Researcher: The target is an actinomycete protein containing an AraC-type arabinose-binding/dimerisation domain. Its sequence is: MKKTIPLDEGTDLVAKKMVGTGGTPFPRHSASHESVLVMVDGSCTITFPHVVRELQTGDTFIVPAHEVHQVVGTPDFAAVHVMPKNIRFAFTA

The starting binder is an antibody Fv, numbered sequentially along each chain: VH: EVQLVQSGAEVKKPGASVKVSCKASGYSSKNRIIHWVRQAPGQGLEWIGGILMLLGAAKYRRKFQGRVTMTADTSTSTVYMELSSLRSEDTAVYYCTRTEYLSGLFILEYWGQGTLVTVSS VL: DVQVTQSPSSLSASVGDRVTITCRSSQSLKTFFSKDYLSWYLHKPGKAPQLLIYGASSRASGVPDRFSGSGSGTDFTLTISSLQPEDFATYYCLQNLNGDRTFGQGTKVEIK

The two are predicted to dock like this:
């Protein structure tokens, strides 16, 4: 299962909760702006074209702009994702 | 239950390559990272890198960048570690190990039996 | 890169002795949630490494209670309260901050 839940929104920023279970991959994509991922439960990986990063509860990670990536729970995780309100995503088919 | 079974011992000459396999049985191995750790004679344990089987995505210790390649075959639940341009210093026992998540932390709980790679002229 | 240094490199001890091994990290291994990214492993020749302690102080399943871990941040200690014959081995600390893994150089515990 994968789920994105709205949390809060200001003038410039939006916060969402990401929840993954059973190792279901989130969509592969890139974003127009960098964002912050804060791991609040469980563990996941974030994969870029040339590297995989392991993220565990308590980690804070800056997701770079314009880099294609994919998040996979290992097997389950929850994270807070904070991004600019005008961020745009490009999903890879 | 989780089991990691590695391929057998190898003898190689300097300059050659070696490819060691690790078959990971047990539910959920595909969405775990399988790491590789080696121990040369008289030396300590040394982390080489790891691979997420599901996506085939790997991370390597900087020392091995350019000489190591990790790949995965999800249909057989097997990962491979290939080390090229072998030197005598690469003589070691090579272990695969599966990352587990316990109480908020990654741990290396399950280990393969080890594969001796000997590099000699 | 995070460096971890163990002390001592080796020691000789008798059955029943209290043994203390230290591990020092070049950077704090403490998370935002006050957990430490440090574990301890036991390794005997011809066998795979065995997890003893995770999170600096938590004992892994099946590990005898004579093994304990302590410390936080940059300074960590593994203690064996009463050394047994099966405890003669090499011990390693391992850090995994940011997904990179670094073993200490090892501490060989030998029979006196």
């Amino acid at each position: 299962m994968k789920k994105t839940i709205p949390l809060d929104e200001g003038t410039d920023l939006v916060a969402k909760k990401m929840v993954g279970t059973g190792g279901t991959p989130f969509p592969r994509h890139s974003a127009s702006h960098e964002s912050v991922l804060v791991m609040v439960d469980g563990s996941c990986t974030i994969t870029f074209p040339h590297v995989v990063r392991e993220l565990q509860t308590g980690d804070t990670f800056i997701v770079p702009a314009h880099e294609v990536h994919q998040v996979v729970g290992t097997p389950d995780f929850a994270a807070v994702h904070v991004m600019p309100k005008n961020i745009r995503f490009a999903f890879t088919a | 239950e989780v089991q990691l079974v590695q391929s057998g011992a190898e003898v190689k000459k300097p300059g050659a390559s070696v490819k060691v396999s690790c078959k990971a049985s047990g539910y959920s191995s595909k969405n775990r990272i399988i790491h590789w750790v080696r121990q040369a004679p008289g030396q300590g344990l040394e982390w080489i890198g790891g691979i997420l089987m599901l996506l085939g995505a790997a991370k390597y210790r900087r020392k091995f960048q350019g000489r190591v390649t990790m790949t995965a075959d999800t249909s057989t639940s097997t990962v491979y570690m290939e080390l090229s341009s072998l030197r005598s210093e690469d003589t070691a026992v090579y272990y695969c190990t599966r990352t587990e998540y316990l109480s908020g932390l990654f741990i290396l709980e399950y280990w393969g039996q080890g594969t001796l790679v000997t590099v000699s002229s | 890169d995070v460096q971890v240094t163990q002390s001592p490199s080796s020691l000789s001890a008798s059955v029943g002795d209290r043994v203390t091994i230290t591990c020092r990290s070049s950077q704090s291994l403490k998370t935002f949630f006050s957990k430490d990214y440090l574990s301890w492993y036991l390794h005997k020749p011809g066998k795979a490494p065995q997890l003893l302690i995770y999170g600096a102080s938590s004992r892994a399943s099946g590990v005898p209670d004579r093994f304990s871990g302590s410390g936080s941040g940059t300074d960590f200690t593994l203690t064996i309260s009463s050394l047994q014959p099966e405890d003669f081995a090499t011990y390693y600390c391992l850090q995994n901050l940011n997904g990179d893994r670094t073993f200490g150089q090892g501490t060989k515990v030998e029979i006196k």

Where do they meet?

Modeller: Mostly on the target's strands. The heavy chain covers target T45, T47, V52 and V72 and reaches the loop residues G42 and T57. The light chain faces target R53, E54 and the stretch from Q56 to D59. Nothing here comes from measurement, as structures and outcomes alike are predicted. Each variant is compared with the reference, the best design so far.

Researcher: What does light-chain Y37R do?

Modeller: It ranks better and becomes the reference. In CDR-L1, tyrosine lies against target Q56 and hydrogen-bonds to D59. Arginine keeps that packing, forms a salt bridge with target D59 and hydrogen-bonds to the T57 backbone. Pairing a positive charge with the acid probably outweighs the lost contact between light-chain F32 and target G58.

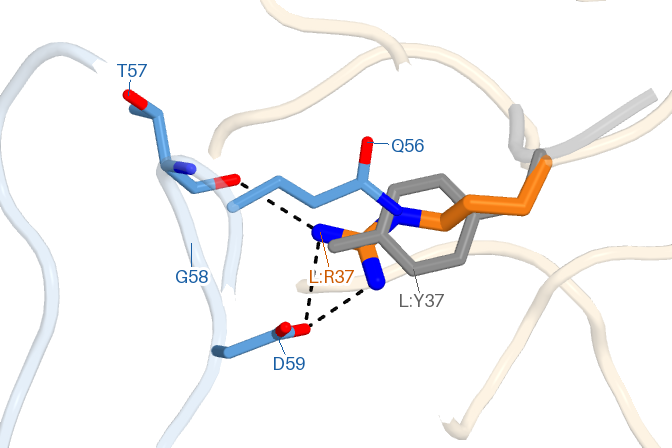
Light-chain Y37R, with the old side chain gray, the new one orange, and target Q56, T57, G58 and D59 blue. In every panel, a dashed line is a polar contact in that particular model; a bond that most other predictions lack is treated as absent in the text.

Researcher: How about heavy-chain I33K with A57L?

Modeller: That ranks far worse. In the reference, I33 of CDR-H1 rests on target T45, V52 and E54, and A57 of CDR-H2 on target T47. The variant has no reliable placement, so its contacts are unknown. Lysine may bury a charge, or leucine may crowd a space that fits alanine.

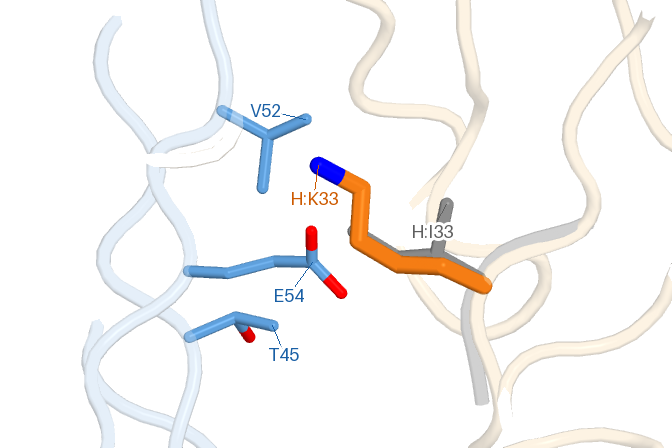
Heavy-chain I33K, overlaid on the reference pose, beside target T45, V52 and E54.

Researcher: And heavy-chain N31T with L105N?

Modeller: This pair also ranks far worse, and its pose is uncertain. Beforehand, N31 in CDR-H1 touches target P75, while L105 in CDR-H3 only grazes target Q56. Such modest contacts do not explain so large a drop.

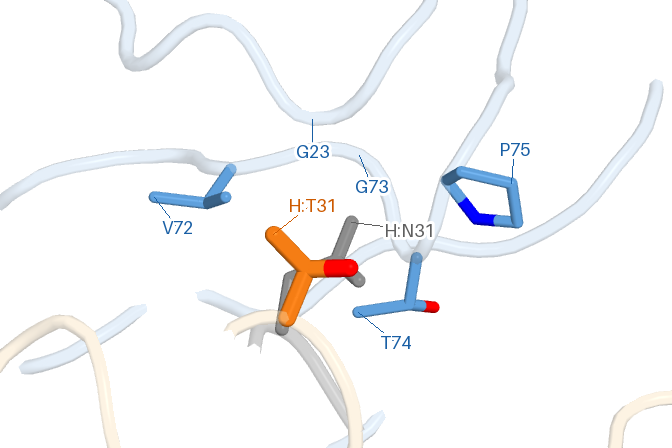
Heavy-chain N31T near target G23 and V72 through P75.

Researcher: What about heavy-chain F106T with light-chain F33L?

Modeller: The variant ranks better, and both swaps carry forward. In CDR-H3, phenylalanine spreads across target S43, E54, L55 and Q56. Threonine packs only against E54, but keeps the backbone hydrogen bond to Q56 and adds one from its side chain. In CDR-L1, leucine covers target T57 and G58 as phenylalanine does.

Elsewhere, heavy-chain N31 gains target G23, heavy-chain R32 gains P75, and light-chain F32 gains V38. Heavy-chain I33 loses target V52, and heavy-chain T99 its bond to target E54. A small polar side chain may suit the Q56 amide, but neither swap can take the credit alone.

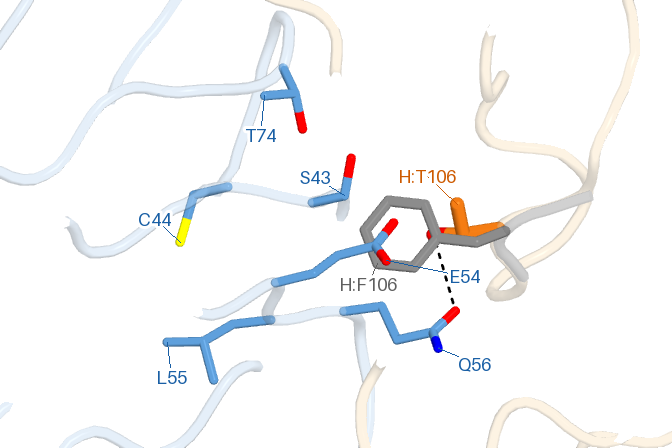
Heavy-chain F106T with target S43, E54, L55 and Q56.

Researcher: How do heavy-chain L55Y and Y101F fare together?

Modeller: They rank worse, so the reference stands. L55 in CDR-H2 contacts target T47, Q70 and V72, of which tyrosine retains only V72. In CDR-H3, phenylalanine still lies on target G42 and S43, but lacks the hydroxyl and the hydrogen bonds to T57 and the G42 backbone. Other contacts go too, including heavy-chain L54 with target V72. Poorer packing, lost polar bonds or both could be responsible.

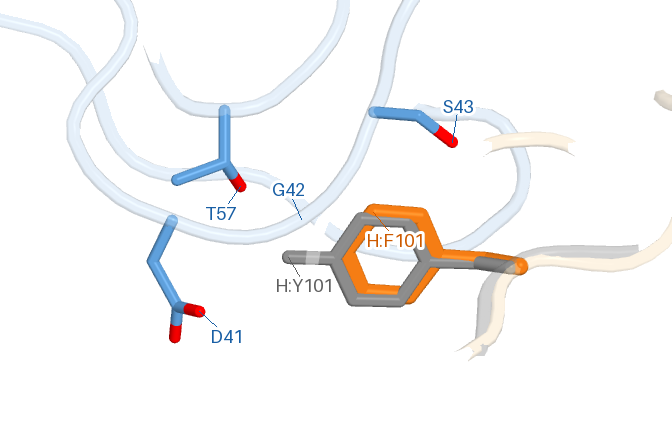
Heavy-chain Y101F beside target D41, G42, S43 and T57.

Researcher: What happens with heavy-chain L52H and light-chain R37N?

Modeller: The design ranks far worse and cannot be placed with confidence. In the reference, L52 of CDR-H2 sits against target T45 and V52, and light-chain R37 engages target D59 and the backbone of Q56 and T57. Short, neutral asparagine cannot supply that salt bridge, and histidine brings polarity to a largely nonpolar contact. Either might account for the fall.

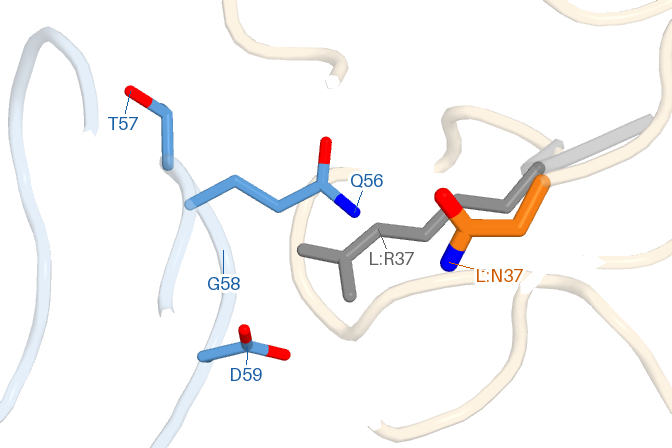
Light-chain R37N, overlaid on the reference pose, with target Q56 through D59.

Researcher: And light-chain N98F alone?

Modeller: It ranks about the same and is not kept. This CDR-L3 position trades a backbone hydrogen bond to target R53 for packing against D59. Heavy-chain L55 also loses target T47, and light-chain R37 its bond to the target Q56 backbone. The new packing may offset those losses.

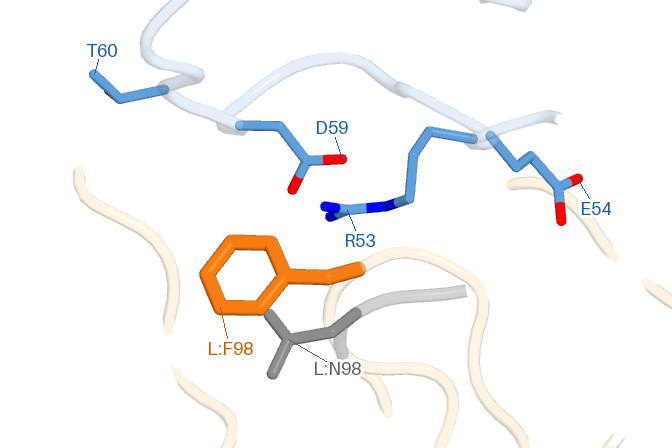
Light-chain N98F among target R53, E54, D59 and T60.

Researcher: What does heavy-chain L52Y give?

Modeller: A variant that ranks worse, so leucine stays. Both side chains touch target T45 and V52, but the surroundings shift. Heavy-chain N31 moves from target G23 to G73 and T74, and heavy-chain A57 gains target V51, while heavy-chain R32 and L54 lose target P75 and V72, respectively. The larger ring may push the neighboring loops into a poorer fit.

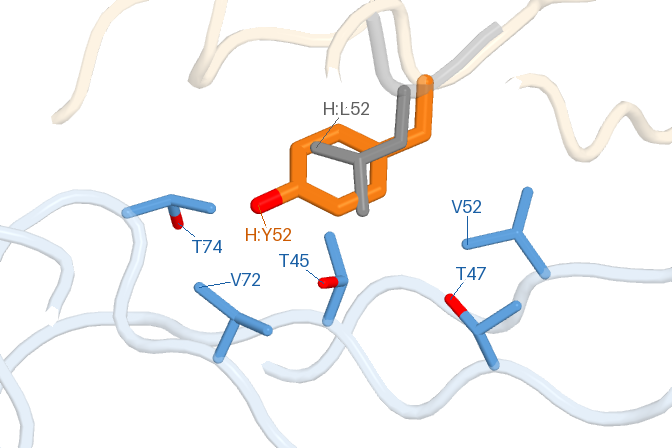
Heavy-chain L52Y with target T45, T47, V52, V72 and T74.

Researcher: How about heavy-chain R32Y with L105T?

Modeller: The ranking is essentially unchanged, and neither swap carries forward. Tyrosine in CDR-H1 gives up arginine's contact with target P75. Threonine hydrogen-bonds to target Q56, which leucine merely brushes, while light-chain R37 loses its bond to that residue's backbone. Gains and losses may cancel.

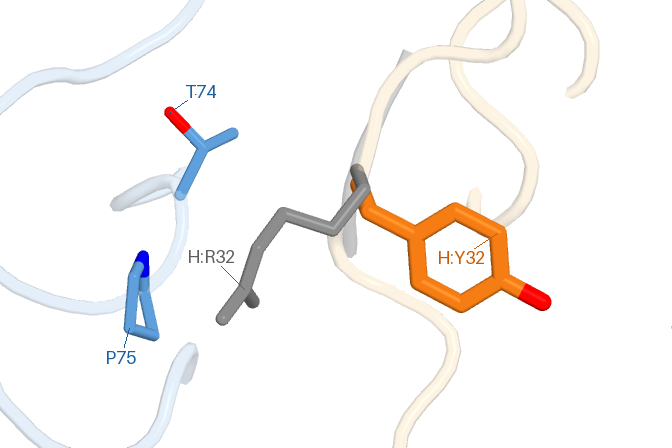
Heavy-chain R32Y near target T74 and P75.

Researcher: And light-chain N98Q with R101K?

Modeller: That ranks about level with the reference, which stays. Both CDR-L3 contacts survive: glutamine keeps the backbone hydrogen bond to target R53, and lysine the salt bridge with target E54. Preserving the backbone contact and the positive charge appears sufficient here.

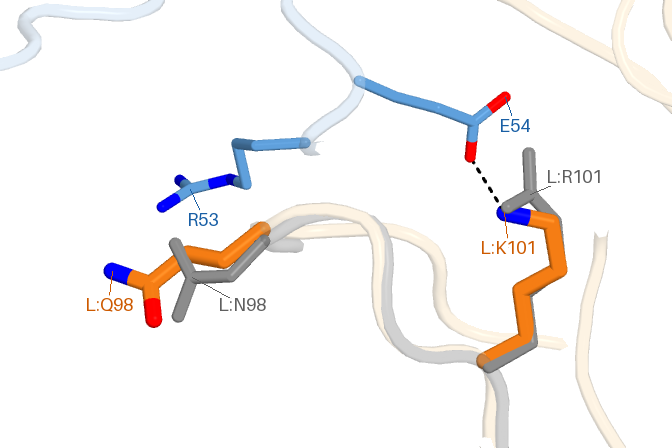
Light-chain N98Q and R101K with target R53 and E54.

Researcher: What comes of heavy-chain Y101Q with light-chain N96K?

Modeller: This variant ranks better and takes over as the reference. Tyrosine bonds to target T57 and the G42 backbone. Glutamine instead bonds to target S43 and the backbone of T74 and D76, while resting against G42 and P75. In CDR-L3, lysine reaches target Q56 with its side chain, where asparagine uses its backbone.

Heavy-chain H35 and G104 also gain hydrogen bonds to target E54 and T57, respectively. Heavy-chain L52 loses target T45, heavy-chain T106 loses E54, and light-chain R37 loses the Q56 backbone. The wider polar network plausibly explains the gain, though this comparison cannot separate the swaps.

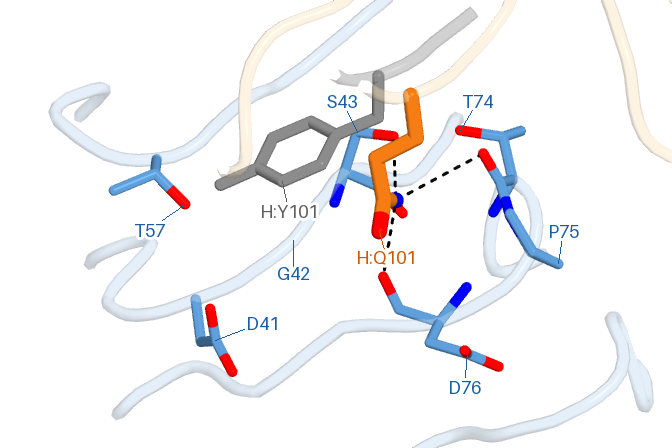
Heavy-chain Y101Q among target G42, S43, T57, T74, P75 and D76.

Researcher: What about heavy-chain L52P with light-chain F32L?

Modeller: It ranks far worse, with no dependable pose. In the reference, heavy-chain L52 touches target V52. Light-chain F32, in CDR-L1, spans target V38, G58, D59 and T60 and bonds to G58 backbone to backbone. Proline could distort CDR-H2, or leucine could be too small to replace the ring.

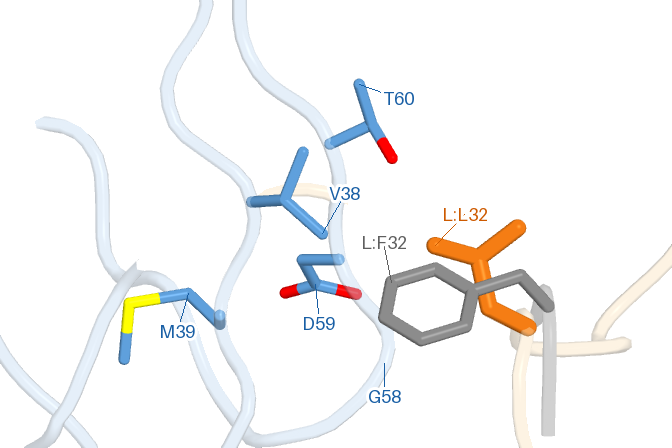
Light-chain F32L beside target V38, M39, G58, D59 and T60.

Researcher: And heavy-chain G104A with light-chain R101Q?

Modeller: Together they rank far worse, leaving the binder's position unresolved. The backbone of G104 in CDR-H3 bonds to target T57 in the reference, an approach that even a methyl group might obstruct. Glutamine removes the charge that pairs with target E54. Either loss, or both, could matter.

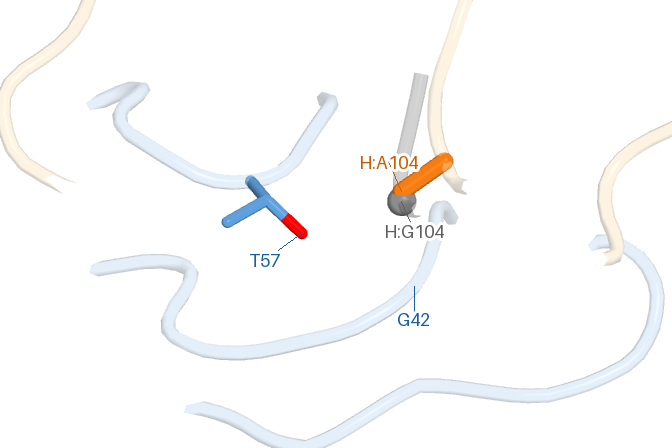
Heavy-chain G104A with target G42 and T57.

Researcher: How does heavy-chain Q101Y do by itself?

Modeller: Restoring tyrosine ranks worse, so glutamine stays. Tyrosine recovers its bonds to target T57 and the G42 backbone, but forfeits glutamine's bonds to S43, T74 and D76. Heavy-chain G104 also loses a bond to target T57, although heavy-chain L52 regains target T45 and light-chain K96 gains E54. With light-chain K96 held constant, this isolates a benefit from glutamine, probably because its flexible amide links neighboring target loops.

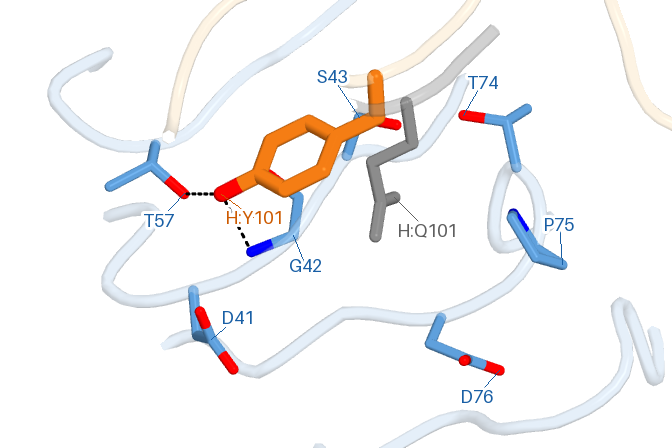
Heavy-chain Q101Y among target G42, S43, T57, T74, P75 and D76.

Researcher: What does heavy-chain S28N do?

Modeller: It ranks much the same and is not retained. Neither serine nor asparagine makes a lasting target contact from this CDR-H1 position, which fits the lack of effect.

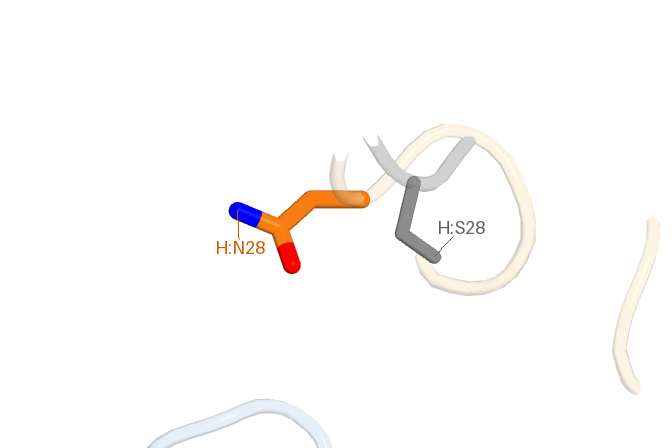
Heavy-chain S28N, with no target residue close enough to draw.

Researcher: Which design is best overall?

Modeller: The one carrying heavy-chain Y101Q and F106T with light-chain F33L, Y37R and N96K. It ranks far better than the start, and its interface is predicted with confidence. Its sequence is: VH: EVQLVQSGAEVKKPGASVKVSCKASGYSSKNRIIHWVRQAPGQGLEWIGGILMLLGAAKYRRKFQGRVTMTADTSTSTVYMELSSLRSEDTAVYYCTRTEQLSGLTILEYWGQGTLVTVSS VL: DVQVTQSPSSLSASVGDRVTITCRSSQSLKTFLSKDRLSWYLHKPGKAPQLLIYGASSRASGVPDRFSGSGSGTDFTLTISSLQPEDFATYYCLQKLNGDRTFGQGTKVEIK

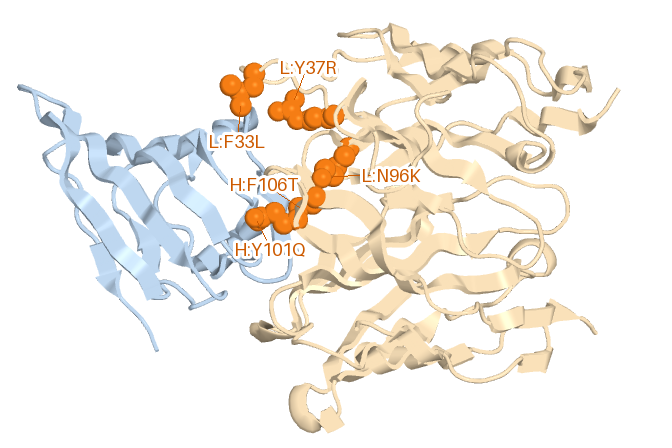
The whole final complex, with the target pale blue, the binder pale orange and side chains that differ from the start as orange spheres.

Researcher: What does this target want from a binder?

Modeller: The predictions favor positive charges facing its acids: arginine at light-chain 37 for target D59, and arginine or lysine at light-chain 101 for target E54. They also favor a hydrogen-bonding CDR-H3, with heavy-chain Q101 reaching target S43, T74 and D76, and the heavy-chain G104 backbone meeting target T57. Heavy-chain T106 and light-chain K96 provide polar partners for target Q56, though their individual value is unresolved.

Around that network, the preferred design has nonpolar packing: heavy-chain I33 on target T45, heavy-chain L52 on V52, heavy-chain L55 on T47 and Q70, and light-chain F32 and L33 around target G58. Heavy-chain 28 and light-chain 98 appear tolerant of the swaps tried.

Single swaps argue against tyrosine at heavy-chain 52 or 101. Paired swaps suggest, less certainly, avoiding neutral residues at the salt bridges, charge or extra bulk in the heavy-chain packing patch, a smaller residue at light-chain 32, and changes that constrain the contact loops.